Engineer: The target is a PhoU domain-containing protein from the Bacteroidota/Chlorobiota group: MKLFNFLSDSRPPLVEQSLEDLGAMIDDASAMFAAATTYLLDNEALAVDLSAMDEEINAYEQKIRRAVIEHIAVDPRDELTLSLLLISIVQDAERCGDLAKSIAKAAALADAPRMGPHVEALRTIRDRVQALYPKAKSAFVTANTADAKAVMDEHDALKKEVSGYLKQLASATDLSSNLAVVLGISGRMIGRTSSHLSNIISSVAMPFDQIRRSPTWGDDE

The starting design is a 66-residue minibinder: MSDDEIVELIVEAAARETARKHGIRDPEEQEELRRFFRRHARIYLRFMESDGMVERFIRIFREILR

Backbone model:
């Protein structure tokens, strides 16, 4: 399957390689998110070396950045929009990896197993965010605007759900201070992960339409 | 050239090339392209700076706008 917006078979090899490397970044970020949130919410030890995976994501980011910058320097009008979008998307993917590491650090602050209805509620949100990773990756392969729109609509719903969750935590009387901090920090980070995945998807499918409908994440918070 | 001036150069070049490629002629839609690229342009500048490429890209983007 060719990558999105390629209507001919003439593509610079460096751009095609960068899109493949981005897919690998998304896979690594997905595995990091799964491991970190399983540690947080399901009380299971980390199954992977998050520092090593973060280093690999950072290496992909540097490789892609250099390839794209070199391509623009050599042939600036050849897919300029895609090249600039790749720079932005690569940073969103790197942020997903960073957020997974931060979730694991928040989980390490816990002084007891995480249990109870507030953990169950965050687990439901976690499962919905986890499902966005393969959809973000698939959007590049299919360049499907309906699928991208569905992901953005799911993110909009998740944004509201996370906001409500944090408000409920702030008012809860059935939590230790330790658990409230752990879940509050982690819930915010899970919400930010959803936002970065939504940014990746919106950049692929309908950049102009997405600009109008999906304002910059975080600037309005 | 200040960072703000370089950012606006990137924004204008990127928006114009995107509008050209996709046949976007409506001025309001073109302004929305500029807003999109402005949201990201400091990321572009930071990466160009870290590779020592800023002056080369200034020339490239000016050529796109000519």
């Amino acid at each position: 399957m060719k990558l999105f917006n390629f209507l001919s078979d003439s593509r610079p090899p460096l751009v095609e390689q960068s899109l493949e490397d981005l897919g690998a970044m998304i896979d690594d970020a997905s595995a990091m998110f799964a491991a970190a949130t399983t540690y947080l919410l399901d009380n299971e030890a980390l199954a992977v070396d998050l520092s090593a995976m973060d280093e690999e994501i950072n290496a992909y980011e540097q490789k892609i950045r250099r390839a794209v910058i070199e391509h623009i320097a050599v042939d600036p009008r050849d897919e300029l929009t895609l090249s600039l979008l790749l720079i932005s998307i690569v940073q969103d993917a790197e942020r997903c990896g960073d957020l997974a590491k931060s979730i694991a650090k928040a989980a390490a602050l816990a002084d007891a197993p995480r249990m109870g209805p507030h953990v169950e509620a965050l687990r439901t949100i976690r499962d919905r965010v986890q499902a966005l990773y393969p959809k973000a990756k698939s959007a590049f392969v299919t360049a499907n605007t309906a699928d991208a729109k569905a992901v953005m609509d799911e993110h909009d719903a998740l944004k509201k759900e996370v906001s409500g969750y944090l408000k409920q935590l702030a008012s809860a009387t059935d939590l230790s201070s330790n658990l409230a901090v752990v879940l509050g920090i982690s819930g915010r980070m899970i919400g930010r992960t959803s936002s970065h995945l939504s940014n990746i998807i919106s950049s692929v499918a309908m950049p102009f339409d997405q600009i109008r409908r999906s304002p910059t994440w975080g600037d309005d918070e | 050239m200040s960072d703000d001036e370089i950012v606006e150069l990137i924004v204008e070049a990127a928006a114009r090339e995107t509008a050209r490629k996709h046949g976007i002629r409506d001025p309001e839609e073109q302004e929305e392209l500029r807003r999109f690229f402005r949201r990201h342009a400091r990321i572009y500048l930071r990466f160009m700076e870290s590779d020592g490429m800023v002056e080369r890209f200034i020339r490239i983007f000016r050529e796109i706008l000519r």

Where do they meet?

Analyst: The binder's three helices cover a largely helical surface, where the target's nonpolar I69, I72, L80, L84 and I87 are bordered by charged R65, R77 and E79. None of these binders has been made or assayed; all structures and outcomes are predictions.

Engineer: The first trial is E32D/F47L, in binder helix 2. E32 rests against target R212, and F47 against target R65 and I87. Is predicted binding enhanced?

Analyst: No, it is essentially unaltered, so the starting design stays. D32 meets target I211, while L47 keeps both partners and adds target I69. Leucine seems an adequate nonpolar replacement in this setting.

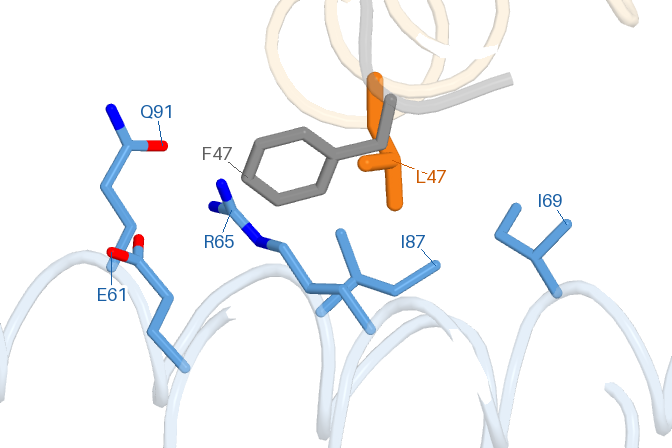
F47L, with the old side chain gray, the new one orange, and target residues including R65, I69 and I87 blue. Dashes in these pictures mark polar contacts in a single prediction; the description keeps to bonds found in a majority of the models.

Engineer: In E28Y/R56Y, helix 2's E28 has no stable contact, while helix 3's R56 hydrogen-bonds to the backbone of target A73. Does this variant outperform the start?

Analyst: No, they are predicted to perform alike, and neither substitution is kept. The binder shifts, Y28 finds no lasting partner, and Y56 only grazes target I72, A73 and P76. That hydrogen bond appears dispensable.

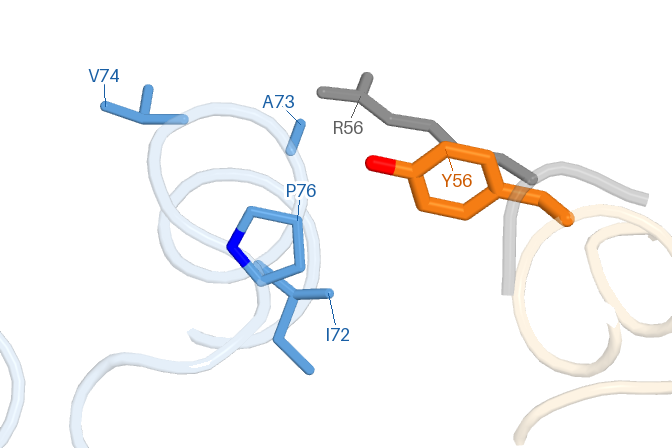
R56Y beside target I72, A73 and P76.

Engineer: E32Q/I43L/Y44E changes helix 2. E32 touches target R212, I43 touches target Q91, and Y44 covers target L84 and I87 while hydrogen-bonding to S88. Does it hold on as well?

Analyst: No, it is predicted to hold less well. In a shifted pose, Q32 meets target P215 and L43 adds target S88. E44 loses the hydrogen bond and puts a charge against target L84 and I87, a plausible cost.

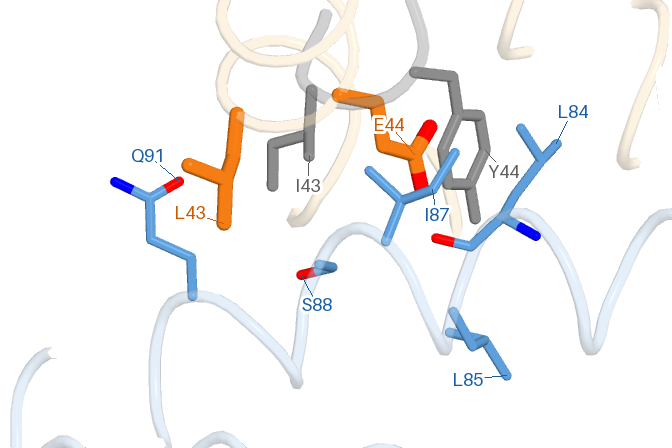
I43L/Y44E near target L84, I87, S88 and Q91.

Engineer: E32V/F47D replaces the glutamate by target R212 and the ring on target R65 and I87. Is binding enhanced?

Analyst: No, modelled binding is diminished. V32 touches target I211, and D47 forms a salt bridge with target R65 but leaves I87. The charge pair probably cannot repay the lost nonpolar contact.

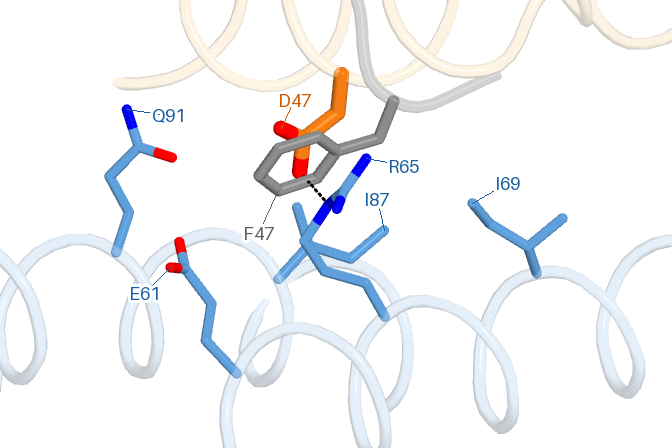
F47D with target R65, I69 and I87.

Engineer: E17F/E32M/F61S spans all three helices. E17 pairs with target R77 and touches L80, E32 meets target R212, and F61 skims target L80. Does it outperform the start?

Analyst: No, it is predicted to underperform badly. No reliable binding geometry emerges, so contacts cannot explain the result or single out a substitution.

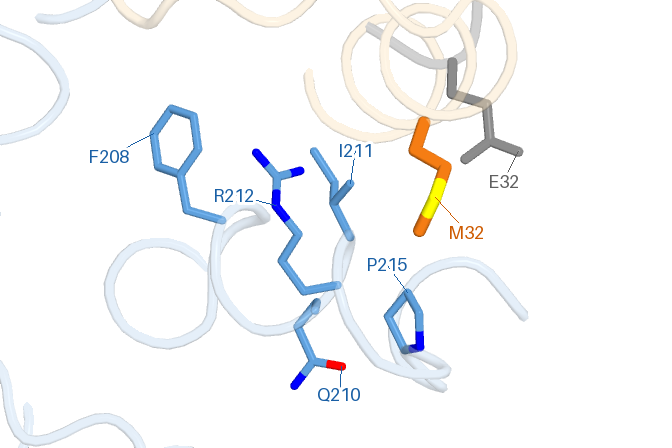
E32M with target F208, I211 and R212.

Engineer: In H22Y/E32M/Y44F, helix 1's H22 lacks a steady partner, E32 touches target R212, and Y44 lies on target L84 and I87, hydrogen-bonded to S88. Does it hold on as well?

Analyst: Yes, and even better by prediction, making it the best design so far. The binder repositions. Y22 reaches target F4, F6 and D9, M32 brushes target M206, and F44 contacts target I72, L84 and I87. Binder R39 also gains a salt bridge to target D92. Wider nonpolar coverage probably helps, though no substitution is isolated.

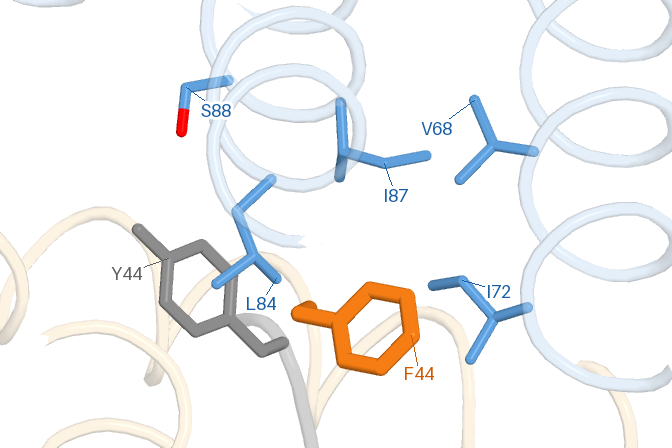
Y44F among target I72, L84, I87 and S88.

Engineer: On that design comes E17D/K21R/E29D. In helix 1, E17 and K21 form salt bridges with target R77 and E79; helix 2's E29 grazes target Q210. Is binding enhanced?

Analyst: No, computed binding is diminished. D17 and R21 make only glancing contacts, and D29 has no steady one. Both bridges vanish despite unchanged charges, suggesting that side-chain reach and shape matter.

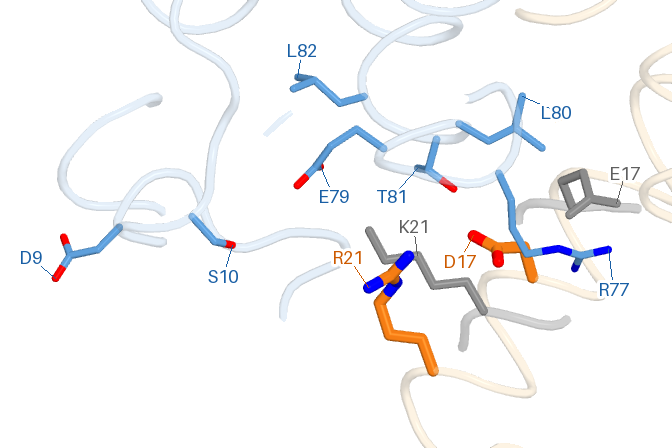
E17D/K21R facing target R77, E79, L80 and T81.

Engineer: F61L/E63G alters helix 3, where F61 leans on target L80 and E63's backbone hydrogen-bonds to target R77. Does it outperform the best design so far?

Analyst: Yes, it is predicted to outperform, and both substitutions carry forward. L61 only skims target L80 and G63 has no stable contact, which hardly explains a gain. The benefit may be indirect, since binder E29, M32 and F44 pick up target I211, Q210 and V68, respectively.

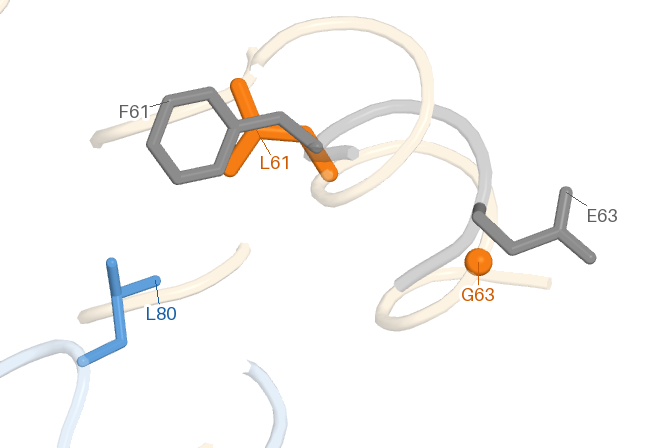
F61L/E63G with target L80.

Engineer: F47L/F57I removes two rings. F47 spans target R65, V68, I69 and I87, and helix 3's F57 touches target L80. Does it hold on as well?

Analyst: No, its predicted hold is weaker. L47 retains only target R65 and I87, and I57 has no lasting contact. Since F47L is tolerated in the first trial, the cost may come from position 57 or from the changed surroundings.

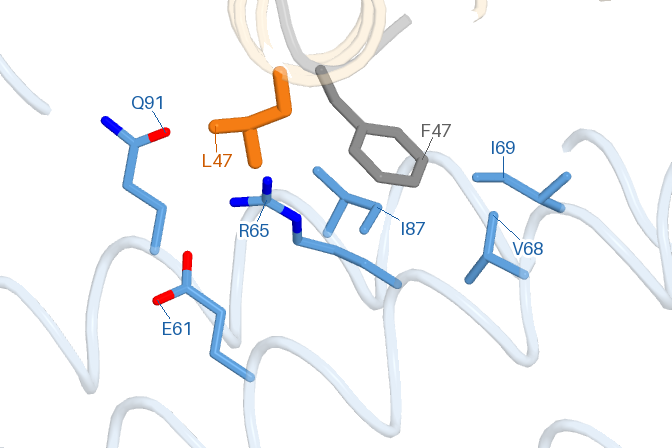
F47L against target R65, V68, I69 and I87.

Engineer: In K21M/F44L/F47I, K21 currently has no steady partner, F44 contacts target V68, I72, S83, L84 and I87, and F47 covers the adjoining patch. Is binding enhanced?

Analyst: No, predicted binding is greatly diminished. The pose moves and M21 meets target D78. Both L44 and I47 lose target V68, and L44 also loses target S83. Smaller side chains probably fill this surface less completely than the paired rings.

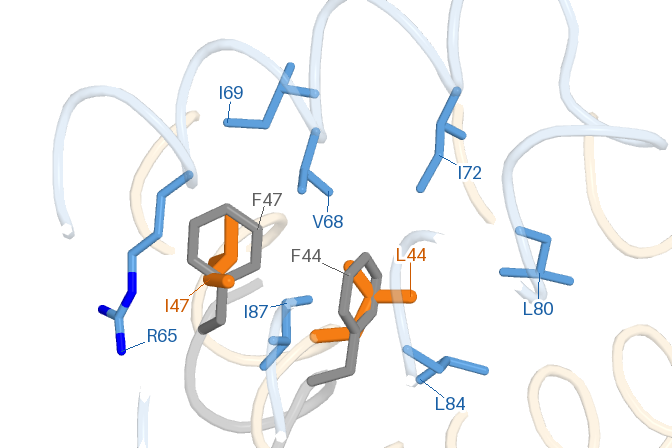
F44L/F47I amid target V68, I69, I72, L84 and I87.

Engineer: I10Y/M32I changes helix 1's I10, on target L84, and M32, on target Q210 and I211. Does it outperform the best design so far?

Analyst: No, it falls far behind in the predictions, with no dependable pose. Tyrosine might crowd target L84, but there are no contacts to confirm that.

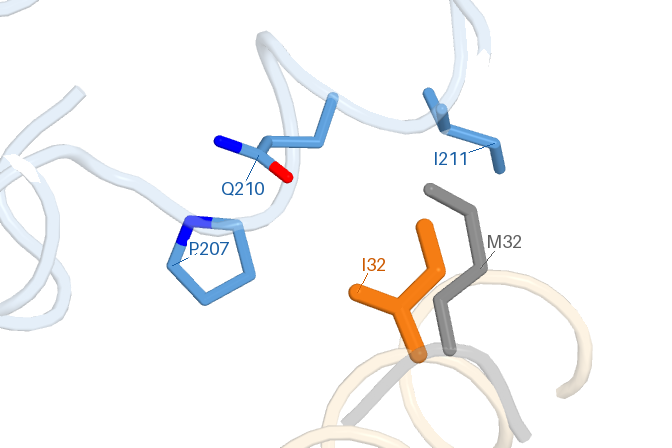
M32I near target P207, Q210 and I211.

Engineer: In R39T/F47M/L61W, helix 2's R39 lightly contacts target D92, N199, S202 and S203. F47 covers target R65, V68, I69 and I87, and L61 grazes target L80. Does it hold on as well?

Analyst: No, it is expected to hold far less well. T39 merely brushes target T216, M47 loses target V68, and W61 still only skims target L80. Losing the ring at 47 or the positive charge near target D92 could each contribute.

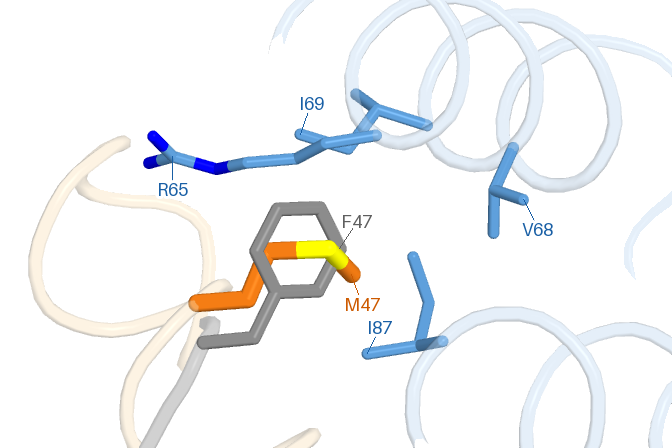
F47M beside target R65, V68, I69 and I87.

Engineer: D51H/F57W replaces helix 2's D51, against target I69, and F57, against target L80. Is binding enhanced?

Analyst: No, modelled binding is diminished. Both contacts survive and W57 adds target I72, but binder F44 loses target V68 and I72. The larger ring may compete with F44 for space.

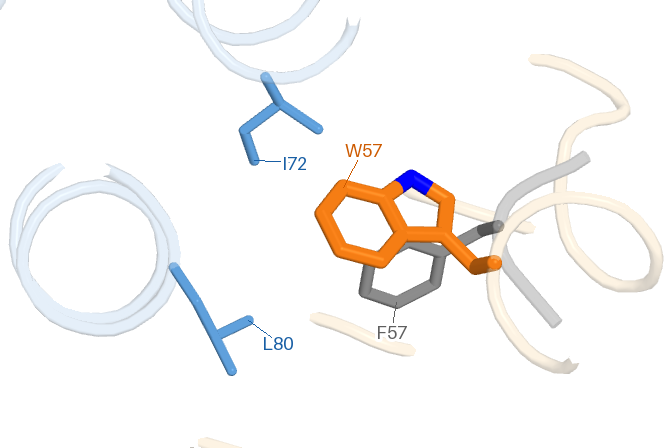
F57W with target I72 and L80.

Engineer: In H40S/D51E, helix 2's H40 touches target L85 and S203 and hydrogen-bonds to S88, while D51 meets target I69. Does it outperform the best design so far?

Analyst: Yes, it outperforms in predicted binding, and both substitutions are kept. S40 touches target L84, E51 stays on target I69, and binder R39 now hydrogen-bonds to target S88. The small serine may make room for that arginine, though E51 could also contribute.

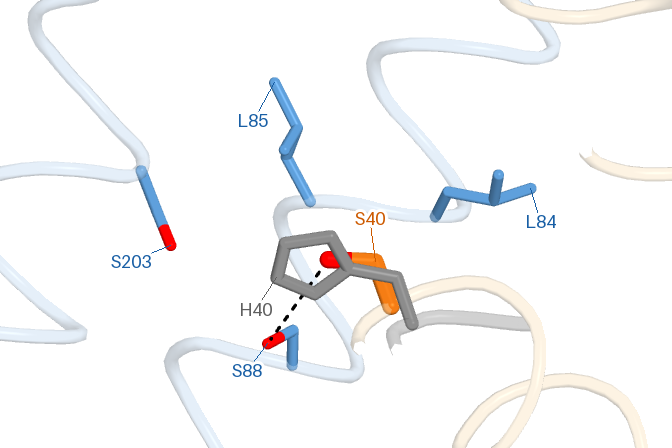
H40S near target L84, L85, S88 and S203.

Engineer: S40V/I43Y changes that serine on target L84, plus I43, which lies against target S88 and Q91. Does it hold on as well?

Analyst: No, its computed hold is far weaker. V40 adds target S88, and Y43 keeps only target Q91. Binder R39 loses its links to target S88, D92 and N199, suggesting that the added bulk displaces it.

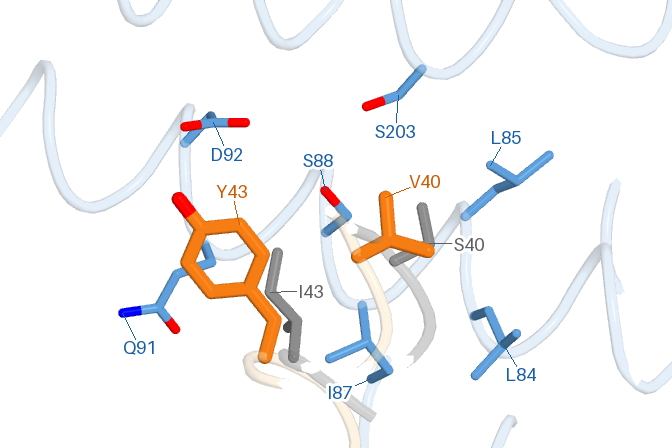
S40V/I43Y alongside target L84, S88, Q91 and D92.

Engineer: Which design is best overall?

Analyst: The one carrying H22Y/E32M/H40S/Y44F/D51E/F61L/E63G, predicted to bind far better than the start, with a confidently modelled interface: MSDDEIVELIVEAAARETARKYGIRDPEEQEMLRRFFRRSARIFLRFMESEGMVERFIRILRGILR

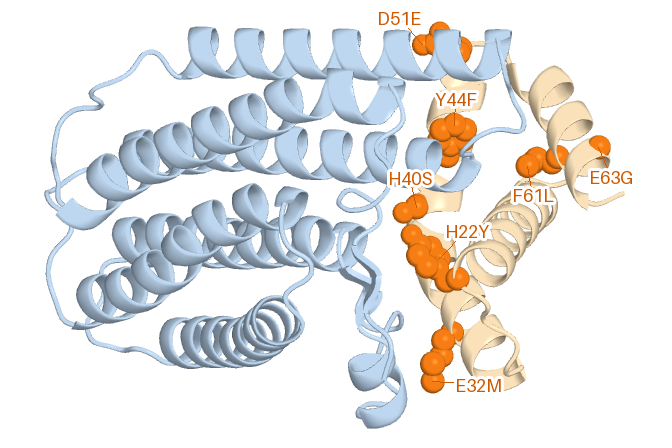
The final complex, with the target pale blue, the binder pale orange and side chains that differ from the start as orange spheres.

Engineer: What does this target want from a binder?

Analyst: The predictions favor a nonpolar center, with binder phenylalanines at 44 and 47 covering target V68, I69, I72, L84 and I87, and F57 on target L80. They also favor a second patch, with an aromatic at 22 on target F4 and F6 and methionine at 32 against target F208 and I211.

Among polar contacts, they favor binder E17 and K21 reaching the target loop around E79, and R39 engaging target S88 and D92, with a small residue at 40 and isoleucine at 43 nearby.

Because the substitutions come in groups, each preference is an inference. The predictions argue against acidic residues at 44 or 47, shrinking both rings together, adding bulk at 40, 43 or 57, and assuming that a like-charged replacement preserves a salt bridge.